# Designing a minibinder for a YqcC-like protein

The target is a YqcC-like domain-containing protein from Pseudoalteromonas, possibly a single domain of it.

Target sequence: MSYSITQLLTQLQGELANAGLWQDKPVAEHLLQSSQPFCVDTLRFEQWLQFVFIPIMRALIHARHPLPSAIALTPMAEVYWSGRYAQLHTVLKRIDITLGGGE

The starting minibinder has 64 residues: SFIEQFRESAEIIIKINPRLAGNLYNWFKWELKMQGGSDEDFEELKEAFEEVKEKVKKEKKKKQ

Modelled complex:
């Protein structure tokens, strides 16, 4: 029925790359050790998506486990990308709806 | 339950990419806050995280 979360993650990765926000180099390990949600003190939002959100979601999907709710992705996009990257706003809104409406 | 979902998810993440375990915990902590979780719920979440970390640590030593 809704296998679209895997497709939405792939679309998110593609839209990040299309916007020039996907990076080939990993972030420094200590930047992932934030105690703040979304690593707001150490990472840009696109870095958190690439190096935290997507890897966590793909690992859980691969293991066939329930996915965490990520309802806050749309507000985060509005904060950091206001007026920019329309396709990224769309994909994140779809992800929030998919996760908030079910598994 | 919310705590059991965290416990199961954290075990998977610690085994695959332990550096992301804290990020998952902070994510669940934030979600619990948005749901209006009690102080007891937050303590239960913290305890679950410590228990999962210890469980995986013991399994890792057993494999060595």
């Amino acid at each position: 029925m809704s296998y679209s979360i895997t497709q939405l993650l792939t679309q998110l990765q593609g839209e990040l790359a299309n916007a020039g926000l996907w990076q080939d180099k990993p972030v420094a390990e200590h930047l992932l050790q934030s105690s703040q949600p979304f690593c707001v003190d150490t990472l840009r939002f696109e870095q958190w998506l690439q190096f935290v959100f997507i890897p966590i979601m793909r690992a859980l999907i691969h293991a066939r486990h329930p996915l965490p709710s990520a309802i806050a992705l749309t507000p985060m996009a509005e904060v950091y990308w206001s007026g920019r990257y329309a396709q990224l706003h769309t994909v994140l809104k779809r992800i929030d709806i998919t996760l908030g409406g079910g598994e | 339950s919310f705590i059991e979902q965290f416990r199961e998810s954290a075990e998977i993440i610690i085994k695959i990419n332990p550096r992301l375990a804290g990020n998952l915990y902070n994510w669940f902590k934030w979600e619990l806050k948005m749901q209006g979780g009690s102080d007891e719920d937050f303590e239960e979440l913290k305890e679950a995280f410590e228990e999962v970390k210890e469980k995986v640590k013991k399994e890792k030593k057993k494999k060595q």

The target's site combines helical residues, including Glu29, Leu32, Trp48, Val52, Pro55, Ile56 and Leu60, with loops spanning Ser34 to Phe38 and His65 to Ile71. The binder faces it with its first two helices and their connecting loop.

None of these binders has been made or tested; all structures and binding effects are predictions. Each candidate makes substitutions in the current lead, the best binder so far. Residues belong to the binder unless marked as the target's.

## Ser9 to Arg, Arg19 to His

Q: What is the predicted binding consequence of these substitutions?

A: Decline. Arg9 keeps serine's contact with target Leu60 and adds hydrogen bonds to the target backbone at Pro66 and Leu67, but Gln5 loses its own bond there. His19 replaces the salt bridge to target Glu29 with hydrogen bonding, and Phe28 leaves target Pro68. The starting design remains the current lead.

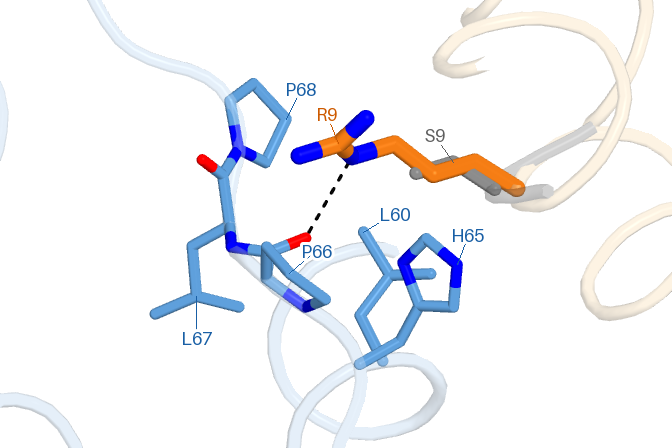
Ser9 to Arg, old side chain gray and new orange, with target Leu60 and His65 through Pro68 in blue. Only one of the repeated predictions is pictured each time, with dashes for its possible hydrogen bonds; the discussion ignores those that don't recur across predictions.

## Ser9 to Arg, Leu24 to Val

Q: Gain, loss or no change in predicted binding from this pair?

A: Loss. Ser9 and Leu24 originally rest against target Leu60 and Ile56, respectively. The candidate cannot be placed reliably on the target, so no new contacts explain the result.

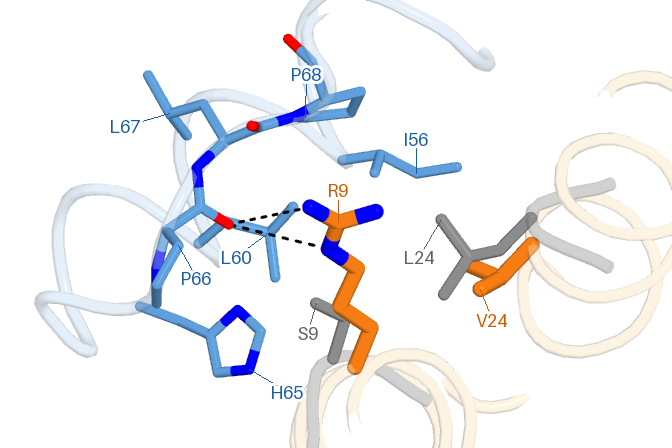
Ser9 to Arg and Leu24 to Val, with target Ile56, Leu60 and His65 through Pro68.

## Leu20 to Ile, Phe28 to Val

Q: Would these substitutions be worth keeping for binding purposes?

A: Not especially; predicted binding barely changes. In the loop, Ile20 keeps target Ile56 and trades target Val52 for Pro55. The shorter Val28 loses target Pro68, and Ile16 leaves target Ala59. Neither substitution is kept.

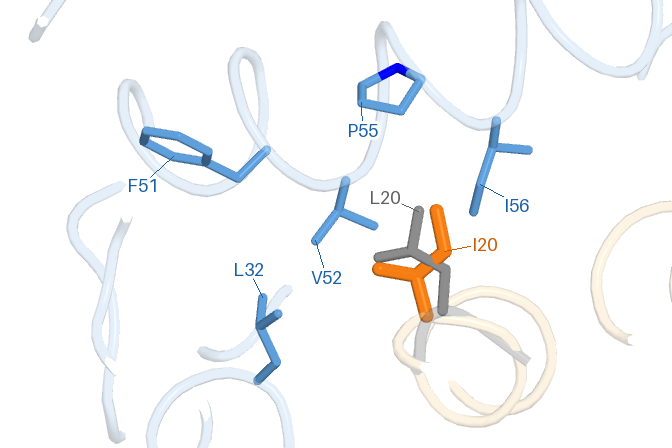
Leu20 to Ile, with target Val52, Pro55 and Ile56.

## Ile12 to Val, Ile16 to Asn

Q: Does this candidate have better predicted affinity than the current lead?

A: No, about equal affinity. On the first helix, Val12 covers target Leu60, Ala63 and His65 just as isoleucine does. Asn16 gives up target Ala59, suggesting that this contact matters little. The current lead stands.

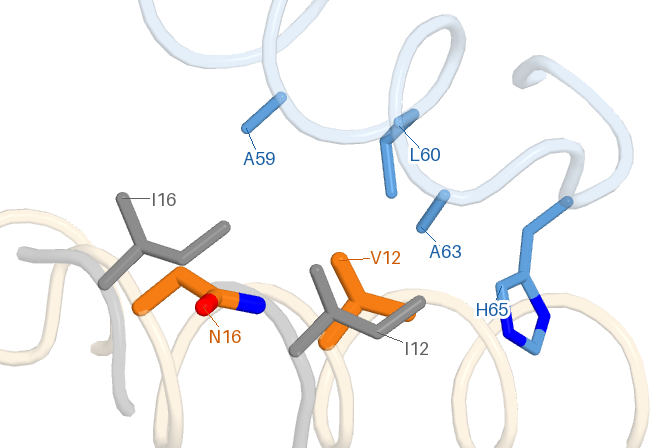
Ile12 to Val and Ile16 to Asn, with target Ala59, Leu60, Ala63 and His65.

## Gln5 to Glu, Asn23 to Pro

Q: How does this pair affect the computed favorability of binding?

A: It goes up. Position 5 moves its hydrogen bond along the target backbone from Leu67 to Ser69. Pro23 replaces a hydrogen bond to target Leu32 with nonpolar packing and keeps target Val52. Proline may suit this early position in the second helix, though neither substitution is tried alone. Both carry forward.

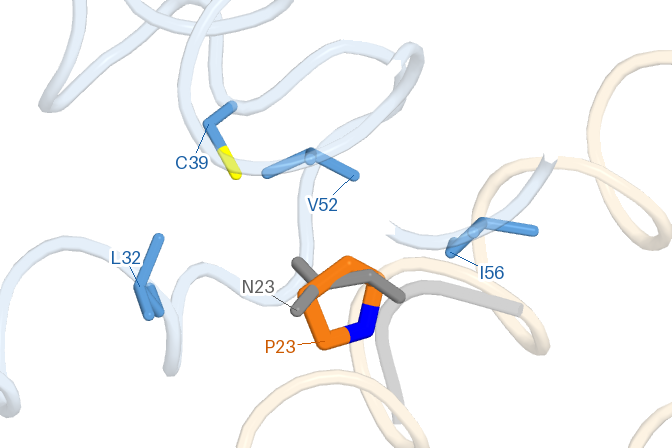
Asn23 to Pro, with target Leu32, Cys39, Val52 and Ile56.

## Ile12 to Lys, Glu31 to Trp

Q: Which word describes this candidate's predicted effect on binding?

A: Decline. Lys12 retains target His65 but loses target Leu60 and Ala63, a nonpolar patch probably ill suited to a charge. Trp31 lies against target Ala70 and Ile71, which glutamate only grazes. Ser9 also loses target Leu60, and Leu20 loses target Val52.

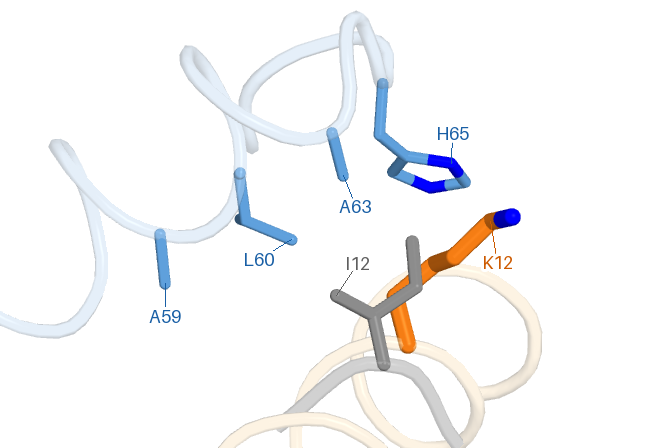
Ile12 to Lys, with target Leu60, Ala63 and His65.

## Ile13 to Tyr, Leu20 to Phe

Q: Is a gain, a loss or no change in binding expected here?

A: A large loss. In the current lead, Ile13 meets target Ile56 and Leu60, while Leu20 meets target Val52 and Ile56. Aromatic rings may be too bulky here, but without a trustworthy model of the complex, that remains a guess.

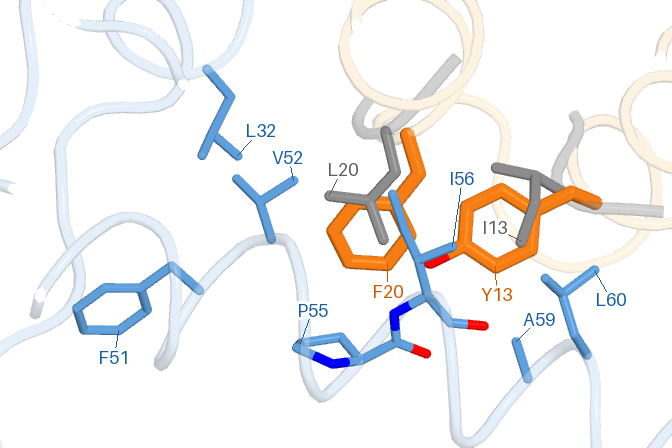
Ile13 to Tyr and Leu20 to Phe, with target Val52, Ile56 and Leu60.

## Ile13 to Gln, Leu20 to Ile

Q: If adopted, would this pair be worth keeping?

A: No, predicted binding declines. Gln13 hydrogen-bonds to the backbone of target Ile56 but loses target Leu60. Ile20 keeps leucine's partners and adds target Pro55. Since an earlier candidate tolerates Ile20, the likelier cause is polar glutamine facing a hydrophobic surface.

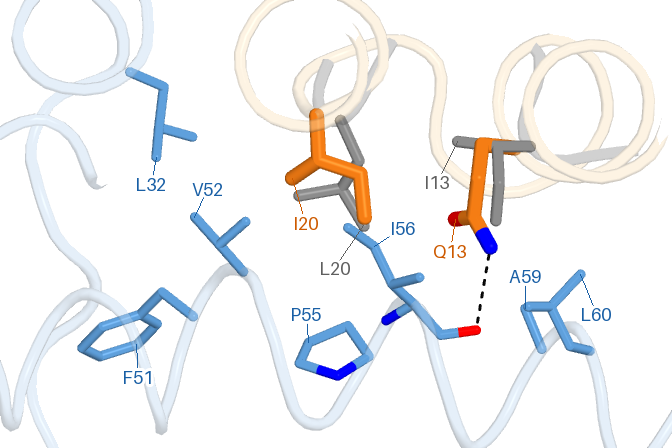
Ile13 to Gln and Leu20 to Ile, with target Val52, Pro55, Ile56 and Leu60.

## Asn17 to Leu, Trp27 to Ile

Q: Do these substitutions give better affinity than the current lead has?

A: Yes, far better predicted affinity. In the loop, Asn17 has no consistent partner, whereas Leu17 settles against target Pro55. Ile27 keeps tryptophan's contacts with target Pro68 and Ile71, exchanging target Phe53 and Ile56 for Trp48.

Elsewhere, Leu20 reaches target Leu32, and hydrogen bonds link Ser9 to target His65 and Trp30 to the backbone of target Ile71. These scattered gains suggest a closer overall fit, to which either substitution could contribute. Both carry forward.

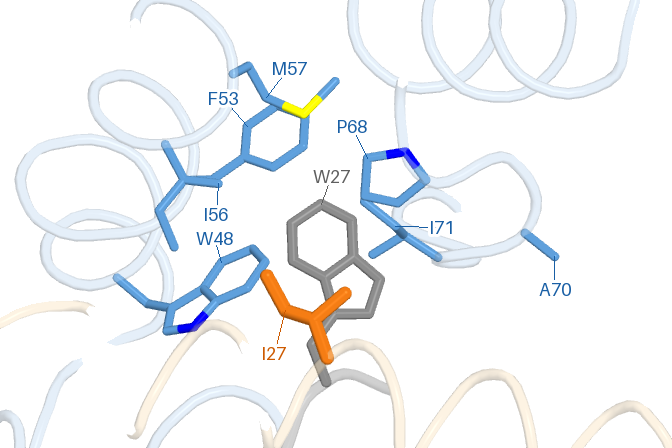
Trp27 to Ile, with target Trp48, Phe53, Ile56, Pro68 and Ile71.

## Glu5 to Lys, Ile27 to Val

Q: What happens to the computed favorability of binding?

A: It goes down sharply. Glu5 now only skims the target, while position 5 as lysine hydrogen-bonds to target His65 and Leu67. Val27 keeps target Pro68 and Ile71 but falls short of target Trp48. That lost hydrophobic contact may outweigh the added bonds, though lysine could also be costly.

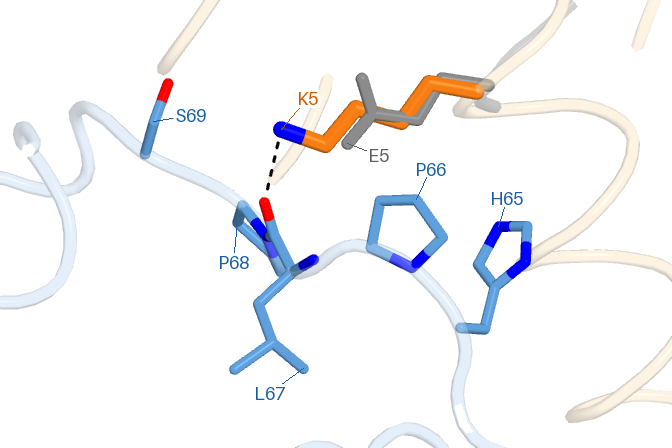
Glu5 to Lys, with target His65 through Ser69.

## Arg19 to Glu, Glu31 to Gln

Q: What is predicted for binding?

A: Decline. Glu19 replaces the salt bridge to target Glu29 with a like charge, which probably repels it. Gln31 keeps the hydrogen bond to the target backbone at Ser69 but loses the one at Ala70. Ile27 also leaves target Ile71, and Phe28 leaves target Pro68.

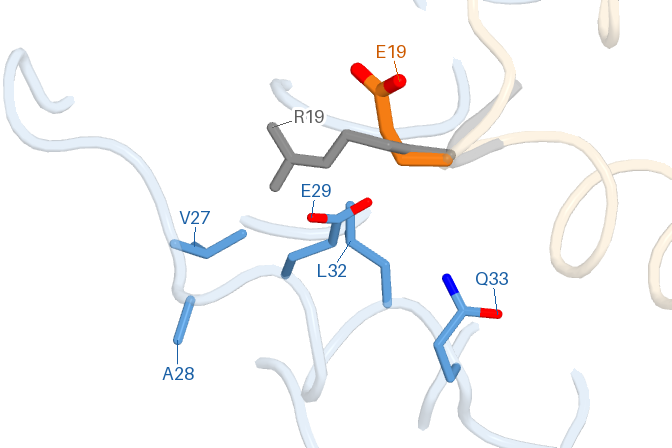
Arg19 to Glu, with target Glu29, Leu32 and Gln33.

## Glu8 to Asp, Leu24 to Glu

Q: Gain, loss or no change in modelled binding?

A: A large loss. In the current lead, Glu8 hydrogen-bonds to target His65 and Leu24 covers target Ile56. No dependable bound arrangement emerges for the candidate. Burying a charge against isoleucine is a plausible cost, but there are no contacts to confirm it.

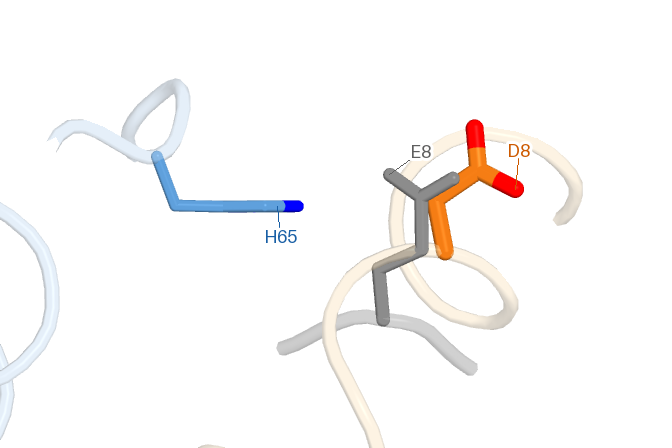
Glu8 to Asp, overlaid on the current lead's pose, with target His65.

## Ser9 to Leu, Arg19 to Leu

Q: Would these leucines be worth keeping for binding?

A: No, predicted binding declines steeply. Leu9 touches target Leu60 and His65 but cannot make serine's hydrogen bond. Leu19 stays beside target Glu29 without the salt bridge. Pro23 loses target Leu32, and Ile27 and Phe28 both lose target Pro68, suggesting that the second helix shifts.

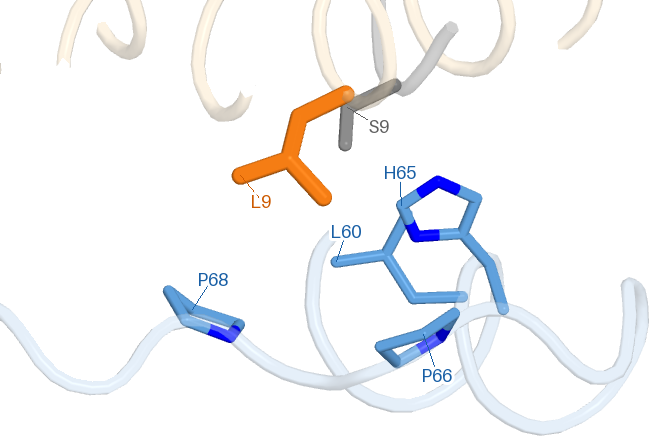
Ser9 to Leu, with target Leu60, His65, Pro66 and Pro68.

## Glu8 to Asp, Leu24 to Phe

Q: Does this pair improve on the current lead's affinity?

A: No, predicted affinity is far poorer. The shorter Asp8 touches target His65 without glutamate's hydrogen bond. Phe24 still meets target Ile56, but its bulk may displace its neighbors: Leu20 loses target Pro55, Ile27 loses target Pro68, and Trp30 loses its bond to target Ile71.

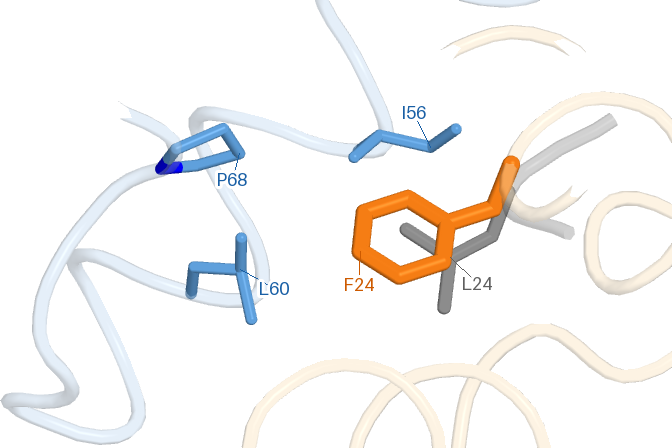
Leu24 to Phe, with target Ile56, Leu60 and Pro68.

## Leu20 to Gly, Glu31 to Ser

Q: How is the predicted thermodynamic favorability of binding affected?

A: It falls a long way. Leu20 spans target Leu32, Val52, Pro55 and Ile56; glycine only brushes the last, probably leaving a hydrophobic gap. Ser31 keeps just the hydrogen bond to target Ala70. Some contacts appear elsewhere, but others vanish, including Leu17's with target Pro55.

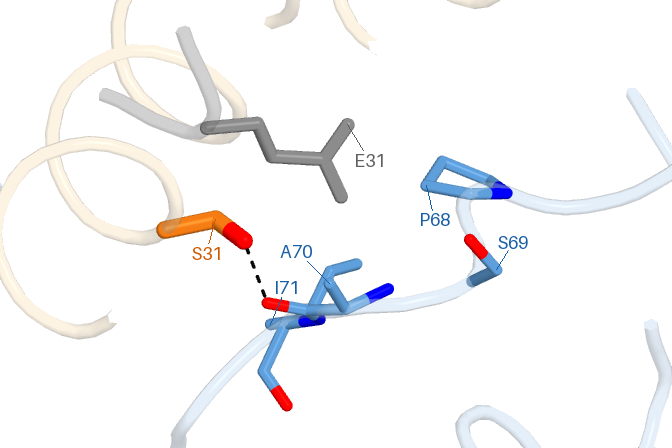
Glu31 to Ser, with target Pro68 through Ile71.

## Ser9 to His, Phe28 to Tyr

Q: Briefly, what is the predicted binding consequence?

A: Steep decline. His9 trades the hydrogen bond to target His65 for one to the backbone of target Pro66, and presses against target Leu60, Leu67 and Pro68. Tyr28 scarcely reaches target Pro68, Ile27 loses it, and Trp30 leaves target Ile71. Added bulk may be holding the second helix away.

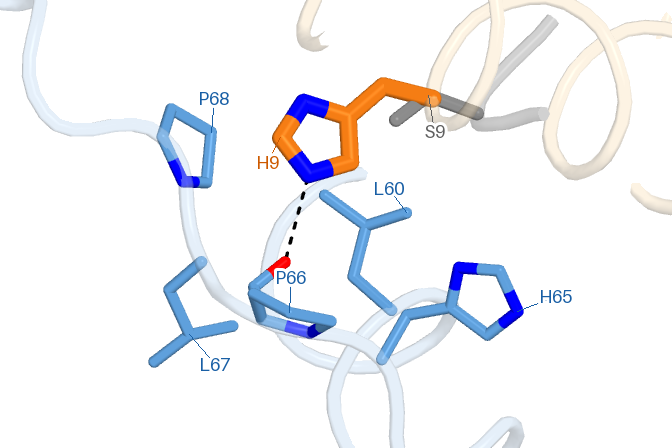
Ser9 to His, with target Leu60 and His65 through Pro68.

## Glu8 to Tyr, Leu24 to Ile

Q: Gain, loss or no change in expected binding?

A: Loss. Tyr8 stays against target His65, but neither it nor Ser9 now hydrogen-bonds there. Ile24 retains target Ile56, while Leu20 loses target Pro55 and Pro23 loses target Leu32. The missing bonds or isoleucine's different branching could be responsible.

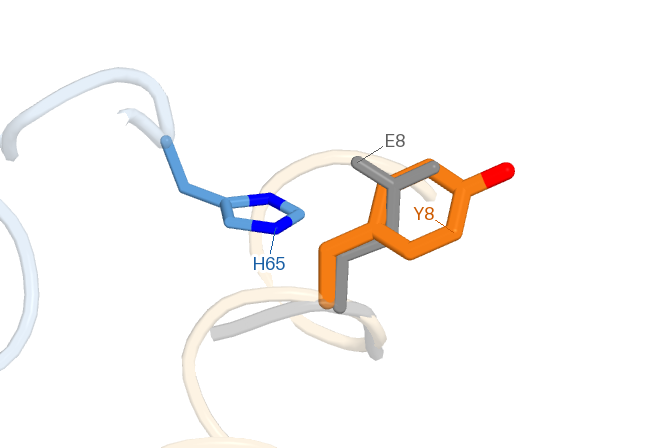
Glu8 to Tyr, with target His65.

## Ser9 to Ala, Phe28 to Tyr

Q: If adopted, would these substitutions be worth keeping?

A: Yes, predicted binding improves. Ala9 gives up the hydrogen bond to target His65 and makes only glancing contact, while the backbone of Glu5 bonds to that histidine. Tyr28 preserves the packing against target Pro68. The earlier His9 candidate also carries Tyr28, so alanine is clearly favored over histidine, probably for its size. Tyrosine's own contribution is unresolved. Both substitutions are kept.

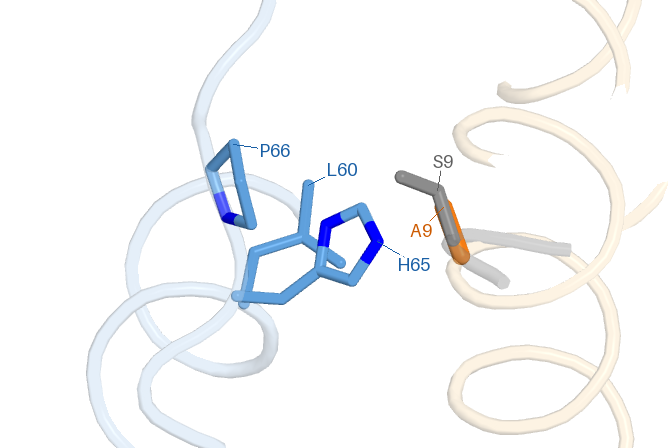
Ser9 to Ala, with target Leu60, His65 and Pro66.

## The resulting design

This last candidate is the best overall, with a confidently modelled interface and far better predicted binding than the start. It carries Gln5 to Glu, Ser9 to Ala, Asn17 to Leu, Asn23 to Pro, Trp27 to Ile and Phe28 to Tyr.

Final sequence: SFIEEFREAAEIIIKILPRLAGPLYNIYKWELKMQGGSDEDFEELKEAFEEVKEKVKKEKKKKQ

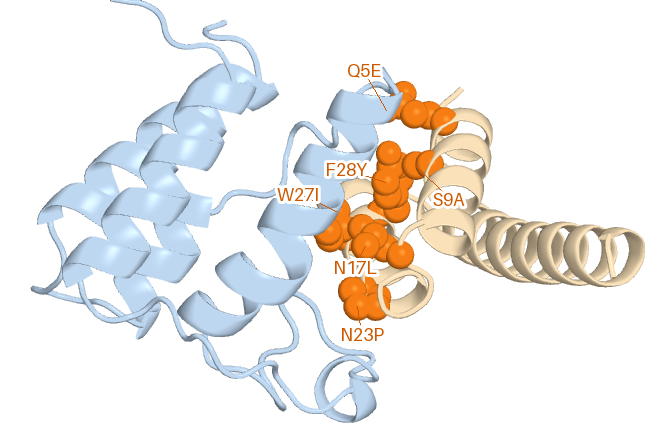
The final complex, target pale blue and binder pale orange, with side chains changed from the start as orange spheres.

## What this target wants from a binder

The predictions favor a mostly aliphatic center: Ile12 and Ile13 over target Leu60; Leu17, Leu20, Pro23 and Leu24 across target Leu32, Val52, Pro55 and Ile56; and Ile27 reaching target Trp48. Beside it, aromatic Tyr28 meets target Pro68, and Trp30 meets target Pro37, Phe38 and Ile71.

Around the edge, they favor a small residue at position 9, Glu8 bonding to target His65, and positive Arg19 near target Glu29, although the final model shows only packing there. Asn26 and Glu31 hydrogen-bond to the backbone of the target's loops.

They disfavor bulk at position 9, lysine at 12, glutamine or tyrosine at 13, glycine or phenylalanine at 20, valine at 27, and every replacement tried for Glu8, Arg19, Leu24 and Glu31. Because the substitutions come in pairs, these preferences are inferences. Across the candidates, extra contacts at one position seldom help predicted binding when packing is lost elsewhere.